# Tuning an antibody against ClpS

The target was the ATP-dependent Clp protease adapter protein ClpS from Legionella pneumophila.

Target sequence: MSRQNLEEIIQTGIADTELSTEISTAIKRPRKYKVLLLNDDYTPMDFVVEVLKHFFHLNEEVAIQVMLQVHFQGKGVCGVFTRDIAETKVALVNEYARMNQHPLLSSMEPE

Starting antibody Fv, numbered sequentially along each chain: VH: EVQLVESGGGLVQPGGSLRLSCAASGFTFSDSSMNWVRQAPGKGLEWVGQIRNKGNSYTTHYAESVKGRFTISRDDSKNSLYLQMNSLKTEDTAVYYCARADIEEISMDYWGQGTTVTVSS VL: DIVMTQTPLSLSVTPGQPASISCKSSQSYSPLVILLTLNWVLQKPGQSPQRLIYEASKRASGVPDRFSGSGSGTDFTLKISRVEAEDVGVYYCMQVFEVTTFGQGTKLEIK

Folding the sequences together gives this model.
């Protein structure tokens, strides 16, 4: 699966559908943020897959593909969210990793 | 177009040292992890090691057969990959290839033409 | 530690006939990780290796459609539906990971 296909699948996780065409043309969409996982050489691959499935609701196939992207590219995109949701996801993932004594790090950047 | 050109092969005695180079062009070198692969005369391909891209902090991995004797390095400003070979043995005799890791397709997509190392007394 | 076992090691084929090469991985990772990292490489006489198949079944650019890869679990197959003279060479399966491992190679010759 190519990186473009992976990013497209991830980006469909939260529908950003305009409910009113009239309102939507007058109002700019809120800025979206990518939530990332960063590679380290110590966090088990199974734990990374669990994080992706649990916090980002990815199925196992997609979660493994994102985990391999993290491993080989140094980082991987877990999903795209509005700022408040992205900040919450990052905080929850980082807290969960530390509770389980893993150095896994999540971060965010503008789309 | 992507090009990889190895150099630095030659004849060396057992216990000696040799440094191979791989000149890269046609892509953003710092984005790619790079591999060394060798092939002894009449034998199959054997992976030697990898140096990861900038995003993975340039970490290295080695085949057990060369660990402690070989060192992979890179200079992204010169688009160059290196293999420092120390304590050479006759079984290190091979054609040495550099190969680019394709991080999107998880493969080695481009290979150089190889450079020959002969370890013989 | 990880072994990639190819069979047969040598194959002699009448032009126009099919060929099949088997590869088995000793890797214990999940079947999807094995599949996504499984590659086939061709080395023609006197040439450098060249990429043929990635992700077990996806043809690299410029590879004719008479080449196909398949498999699951730890067992993978490369098939050539109709062998041509230009297909002569040694075929390697490999698993691309932190430690990359090649199979022994299968030499394809024309009868």
């Amino acid at each position: 699966m190519s990186r473009q296909n992976l990013e497209e699948i991830i980006q469909t996780g939260i529908a950003d559908t305009e409910l009113s065409t009239e309102i939507s043309t007058a109002i700019k969409r809120p800025r979206k943020y990518k939530v990332l996982l960063l590679n380290d050489d110590y966090t088990p691959m199974d734990f990374v897959v669990e994080v992706l499935k649990h916090f980002f609701h990815l199925n196992e196939e997609v979660a493994i593909q994102v985990m391999l992207q993290v491993h080989f590219q140094g980082k991987g995109v877990c999903g795209v969210f509005t700022r408040d949701i992205a900040e919450t996801k990052v905080a929850l993932v980082n807290e969960y990793a530390r509770m389980n004594q893993h150095p896994l790090l999540s971060s965010m950047e503008p789309e | 177009e992507v090009q990889l050109v190895e150099s630095g092969g030659g004849l060396v005695q057992p216990g000696g040292s040799l440094r191979l180079s791989c000149a890269a062009s046609g892509f953003t070198f710092s984005d790619s992890s790079m591999n060394w692969v060798r092939q002894a005369p009449g034998k199959g391909l054997e992976w030697v090691g990898q140096i990861r891209n900038k995003g993975n902090s340039y970490t290295t991995h080695y085949a057990e057969s060369v660990k402690g004797r070989f060192t992979i390095s890179r200079d992204d400003s010169k688009n160059s990959l290196y293999l420092q070979m120390n304590s050479l043995k006759t079984e290190d005799t091979a054609v040495y290839y550099c190969a680019r890791a394709d991080i999107e397709e998880i493969s080695m997509d481009y290979w150089g033409q190889g450079t020959t190392v002969t370890v013989s007394s | 530690d990880i072994v990639m076992t190819q069979t047969p090691l040598s194959l002699s084929v009448t032009p126009g006939q099919p060929a099949s090469i088997s590869c088995k991985s000793s890797q214990s990772y999940s079947p999807l990780v094995i599949l996504l990292t499984l590659n086939w490489v061709l080395q023609k006489p006197g040439q450098s290796p060249q990429r043929l198949i990635y992700e077990a079944s996806k043809r690299a650019s410029g590879v004719p459609d008479r080449f196909s890869g398949s498999g699951s679990g730890t067992d993978f197959t490369l098939k050539i539906s109709r062998v041509e003279a230009e297909d002569v060479g040694v075929y390697y399966c490999m698993q691309v990971f932190e430690v990359t491992t090649f199979g022994q190679g299968t030499k394809l010759e024309i009868k």

All structures and outcomes here were computed, so they remain predictions that no measurement has verified.

## Around the target's L68, H71 and F72

The first trial paired light L36→H with light E55→V. The leucine had rested on target L68, while the glutamate had no steady contact. Carrying these mutations, the binder was predicted to attach far less firmly than the starting design. It could not be placed reliably on ClpS, so contacts could not explain the loss.

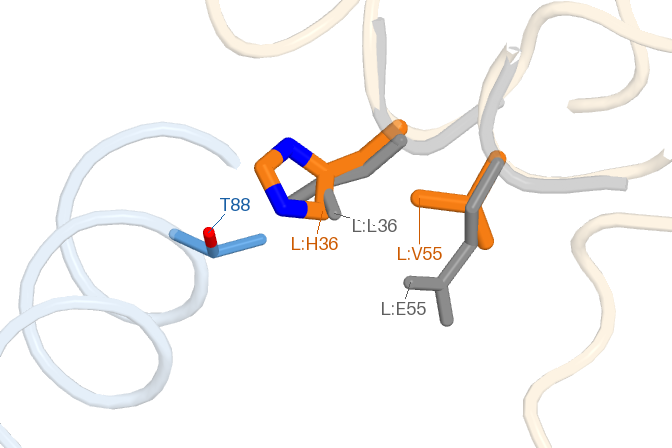
Light L36→H and E55→V with target T88, the old binder overlaid on the new pose (old side chains gray, new ones orange, target blue). Each close-up shows one of several predicted models, with close polar atoms joined by dashes; some don't hold up in repeat predictions, and the text doesn't count them.

Next came heavy R52→K, A101→L and I106→P with light E98→D. Heavy R52 had hydrogen-bonded to target H71, heavy A101 had no steady partner, and heavy I106 lay against target L68 and F72. Light E98 touched target H71, close to the like-charged D41. The result was a tighter predicted binder than the start, and all four mutations were carried forward.

Heavy K52 only grazed the target, but heavy L101 and P106 both met target F72, and light D98 hydrogen-bonded to target H71. Nonpolar cover for the phenyl ring and less repulsion from the shorter acid may have helped, though no mutation could be credited alone.

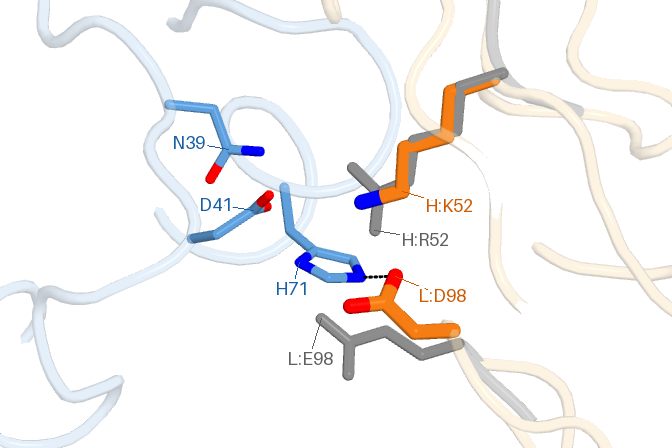
Heavy R52→K and light E98→D with target N39, D41 and H71.

Heavy N56→W and P106→W were then combined with light V96→F and F97→V. Heavy N56 had hydrogen-bonded to target N39 and the backbone of H71 and F72. The other three touched target F72, light V96 only faintly, and light F97 also reached target M45, L68 and H71. These mutations sharply reduced predicted binding. No dependable pose emerged; perhaps three enlarged side chains crowded the site.

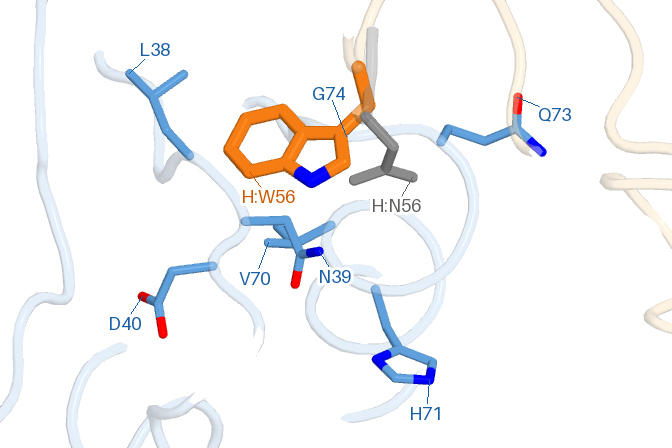
Heavy N56→W with target N39, H71, Q73 and G74.

Heavy I103→F changed a residue lying against target F72 and Q73, and its companion, heavy E105→N, changed one without steady contacts. The prediction was no real change from the best design so far. Heavy F103 kept the same partners and heavy N105 found none, suggesting that either hydrophobic side chain suited heavy 103.

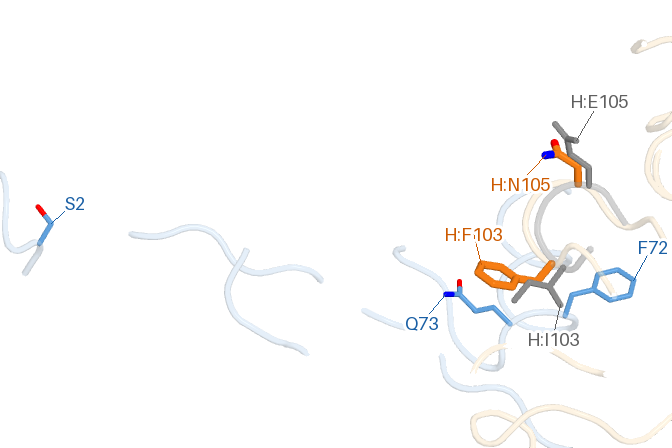
Heavy I103→F and E105→N with target S2, F72 and Q73.

## The light chain's hydrophobic patch and nearby heavy loops

Heavy G55→A came with light T37→L. The glycine had brushed target Q73 and G74, and the threonine sat against target F72. With this pair, the binder was expected to hold slightly more firmly, and both mutations were kept. Heavy A55 remained peripheral, while light L37 spanned target L68 and F72. Leucine plausibly matched those greasy neighbors better than a short, polar threonine, though it was not tested alone.

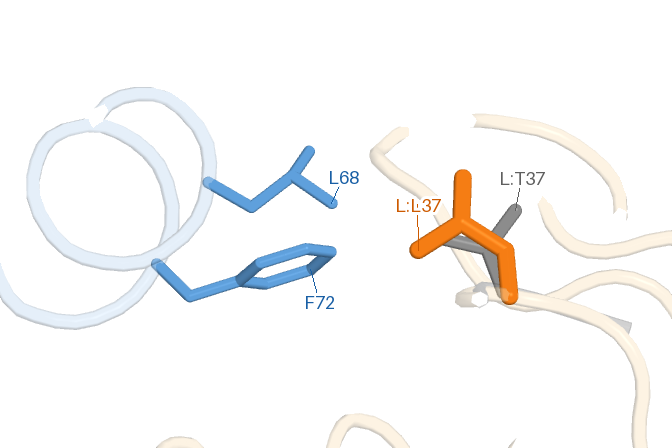
Light T37→L with target L68 and F72.

The next trial evaluated heavy E104→H and light F97→L. The glutamate had grazed target Q73, and the phenylalanine lay against target M45, H71 and F72. The modelled binder was about as tight as the best design so far. Heavy H104 hydrogen-bonded to target Q73, while light L97 lost target F72 and light V96 settled against it. Gains and losses may have cancelled.

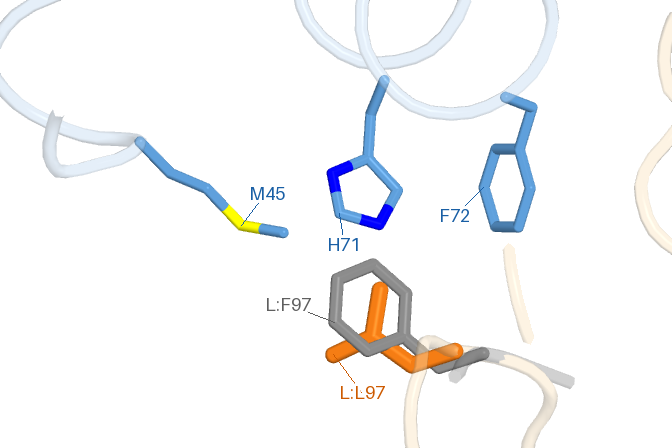
Light F97→L with target M45, H71 and F72.

Heavy N53→I, E104→L and P106→M arrived with light V33→Y. The proline had rested on target F72. The others made only glancing contacts: heavy N53 with target F72 and Q73, heavy E104 with target Q73, and light V33 with target I64 and M67. The set left predicted binding essentially unaltered.

In a shifted pose, heavy L104 reached target S2, R3 and L6, and heavy M106 covered target L68 and F72. Heavy I53 pressed against target Q73, and light Y33 against target I64 and M67. Contacts lost elsewhere, to target N39, M45 and E61, possibly offset the extra packing.

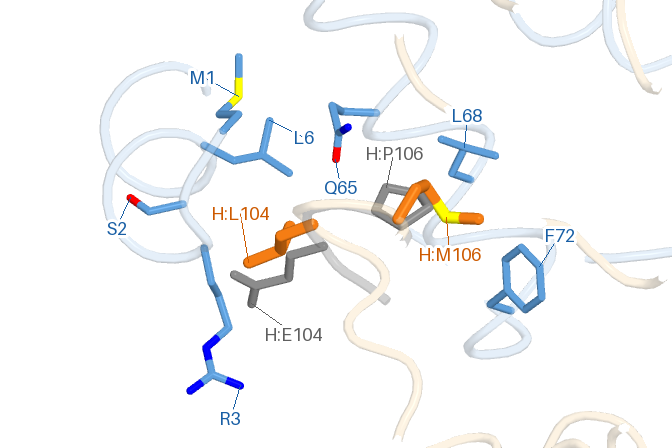
Heavy E104→L and P106→M, overlaid on the new pose, with target S2, R3, L6, Q65, L68 and F72.

Light L36→R, tried alone, replaced the leucine on target L68. Predicted binding came out level with the best design so far. The arginine lay along target Q65 and L68, its nonpolar stem apparently standing in for leucine.

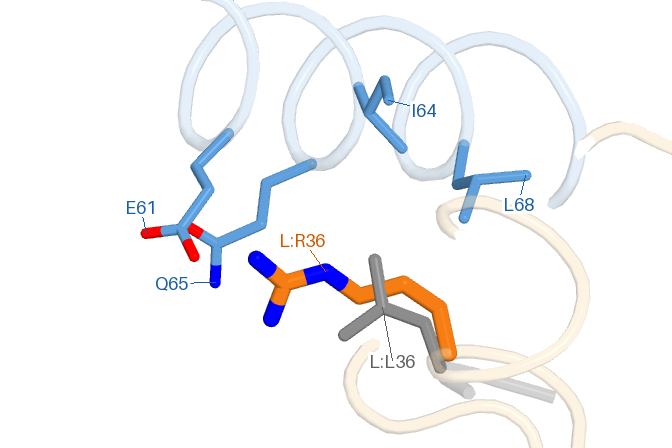
Light L36→R with target E61, I64, Q65 and L68.

Light F97→G removed the ring that touched target M45, H71 and F72. Without it, the binder was predicted to attach about as firmly. Glycine merely skimmed target F72, but heavy T59 gained a hydrogen bond to target D41, and heavy E104 a salt bridge to target R3. These may have compensated, a reminder that a well-connected residue can still be replaceable.

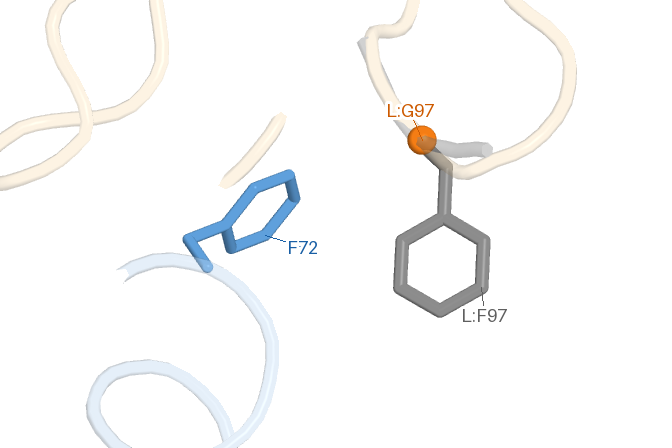
Light F97→G, overlaid on the new pose, with target F72.

## The target's N39 and the stretch from H71 to G74

Heavy I103→T and light D98→T altered an isoleucine on target F72 and Q73 and an aspartate hydrogen-bonded to target H71. The resulting binder was computed to be about as tight as the best design so far. Heavy T103 still met target F72, and light T98 kept the hydrogen bond, so threonine seemed adequate for both jobs.

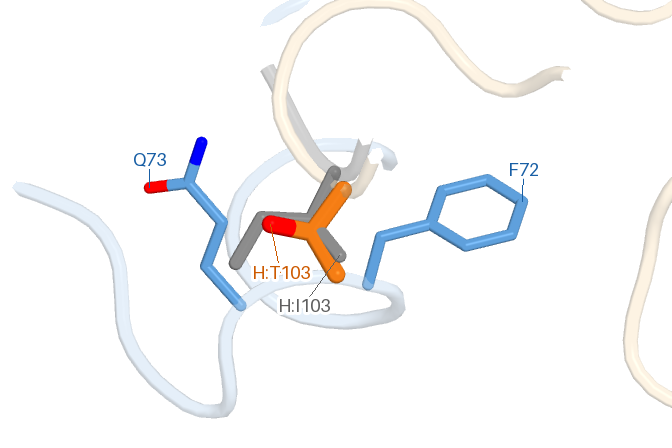
Heavy I103→T with target F72 and Q73.

Heavy N56→L replaced the amide that hydrogen-bonded to target N39 and the backbone of H71 and F72. This mutation boosted predicted binding and was carried forward. The leucine nestled against target N39, F72 and G74, while hydrogen bonds appeared from heavy K52 to target H71 and from the heavy I103 backbone to target Q73. Leucine is close to asparagine in size but costs less to pull out of water, which may explain why the trade paid off.

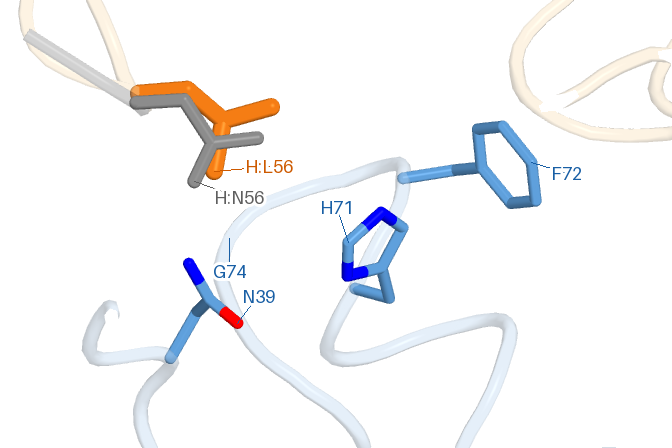
Heavy N56→L, overlaid on the new pose, with target N39, H71, F72 and G74.

Heavy P106→M was then tried with light L37→W, E55→V and D98→T. Heavy P106 and light L37 had shared target F72, the leucine also touching target L68. Light D98 hydrogen-bonded to target H71, and light E55 had no steady partner. The prediction was a large step back from the best design so far, with no trustworthy pose.

Heavy M106 and light T98 had been tolerated in other combinations, so suspicion fell on the bulky light W37 or on light V55, which was also in the first trial. Neither was isolated.

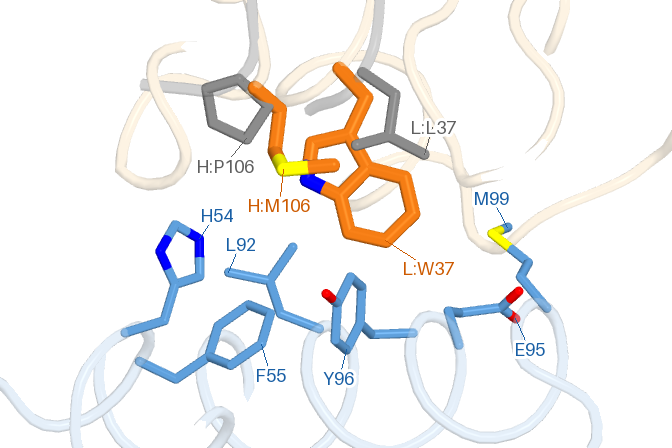
Light L37→W and heavy P106→M, overlaid on the new pose, with target H54, F55, L92 and Y96.

Heavy L56→H and P106→Q changed two residues resting on target F72, the leucine also meeting target N39 and G74. Carrying both, the binder was expected to attach far less firmly. Its position was too uncertain to read contacts from, but two polar side chains may have been poor company for the target's phenyl ring.

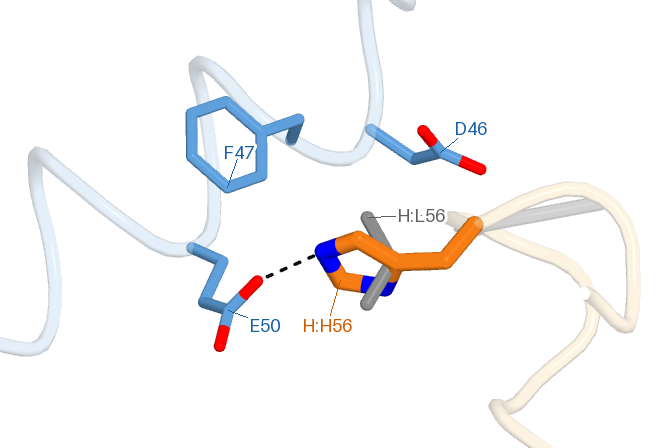
Heavy L56→H, overlaid on the new pose, with target D46, F47 and E50.

Heavy L56→Q and E104→R were combined with light Y29→L and L32→G. Heavy L56 had covered target N39, F72 and G74, and heavy E104 grazed target Q73. Light Y29 had no steady contact, while light L32 lay on target E61 and I64. This made a far looser predicted binder than the best design so far.

Heavy Q56 hydrogen-bonded to target N39 and the H71 backbone but lost F72, and heavy R104 sat beside the like-charged target R3. Light L29 and G32 only brushed target M45 and I64, respectively. Lost packing and charge repulsion could both have contributed.

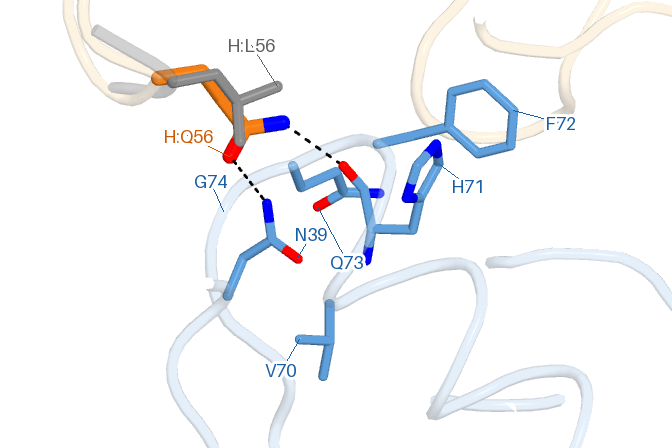
Heavy L56→Q with target N39, H71, F72, Q73 and G74.

## The whole interface

The best design overall carried heavy R52→K, G55→A, N56→L, A101→L and I106→P, with light T37→L and E98→D. Its predicted binding was far better than the start's, and its interface was modelled with moderate confidence.

Final sequence: VH: EVQLVESGGGLVQPGGSLRLSCAASGFTFSDSSMNWVRQAPGKGLEWVGQIKNKALSYTTHYAESVKGRFTISRDDSKNSLYLQMNSLKTEDTAVYYCARLDIEEPSMDYWGQGTTVTVSS VL: DIVMTQTPLSLSVTPGQPASISCKSSQSYSPLVILLLLNWVLQKPGQSPQRLIYEASKRASGVPDRFSGSGSGTDFTLKISRVEAEDVGVYYCMQVFDVTTFGQGTKLEIK

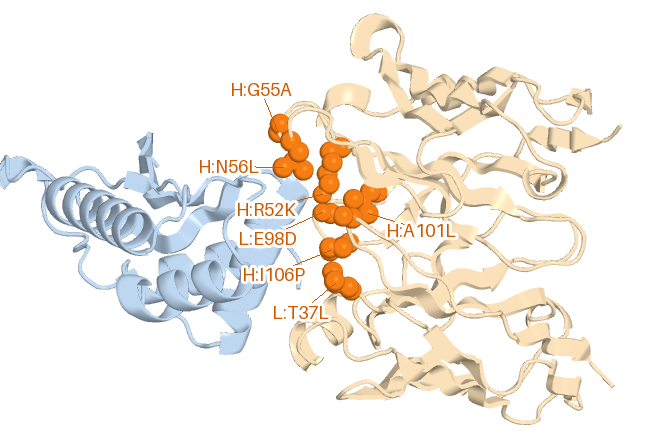
The final complex, with the target pale blue, the binder pale orange and side chains that differ from the start as orange spheres.

The predictions favored a nonpolar collar around target F72, formed by heavy L56, L101, I103 and P106 with light L37 and F97. Leucine at heavy 56 had the clearest support, as the only gain from a lone mutation. Beside the collar, heavy K52 and light D98 supplied hydrogen bonds to target H71, while light L32, V33 and L36 extended the packing across target M45, I64 and L68.

There was room for variety: light 36 accepted arginine, light 97 leucine or glycine, light 98 threonine, and heavy 103 phenylalanine or threonine. The warnings were less certain because they all came from combined mutations. The predictions disfavored designs that crowded the collar with tryptophan, made heavy 56 and 106 polar together, included light V55, or stripped light L32 while placing a positive charge beside target R3.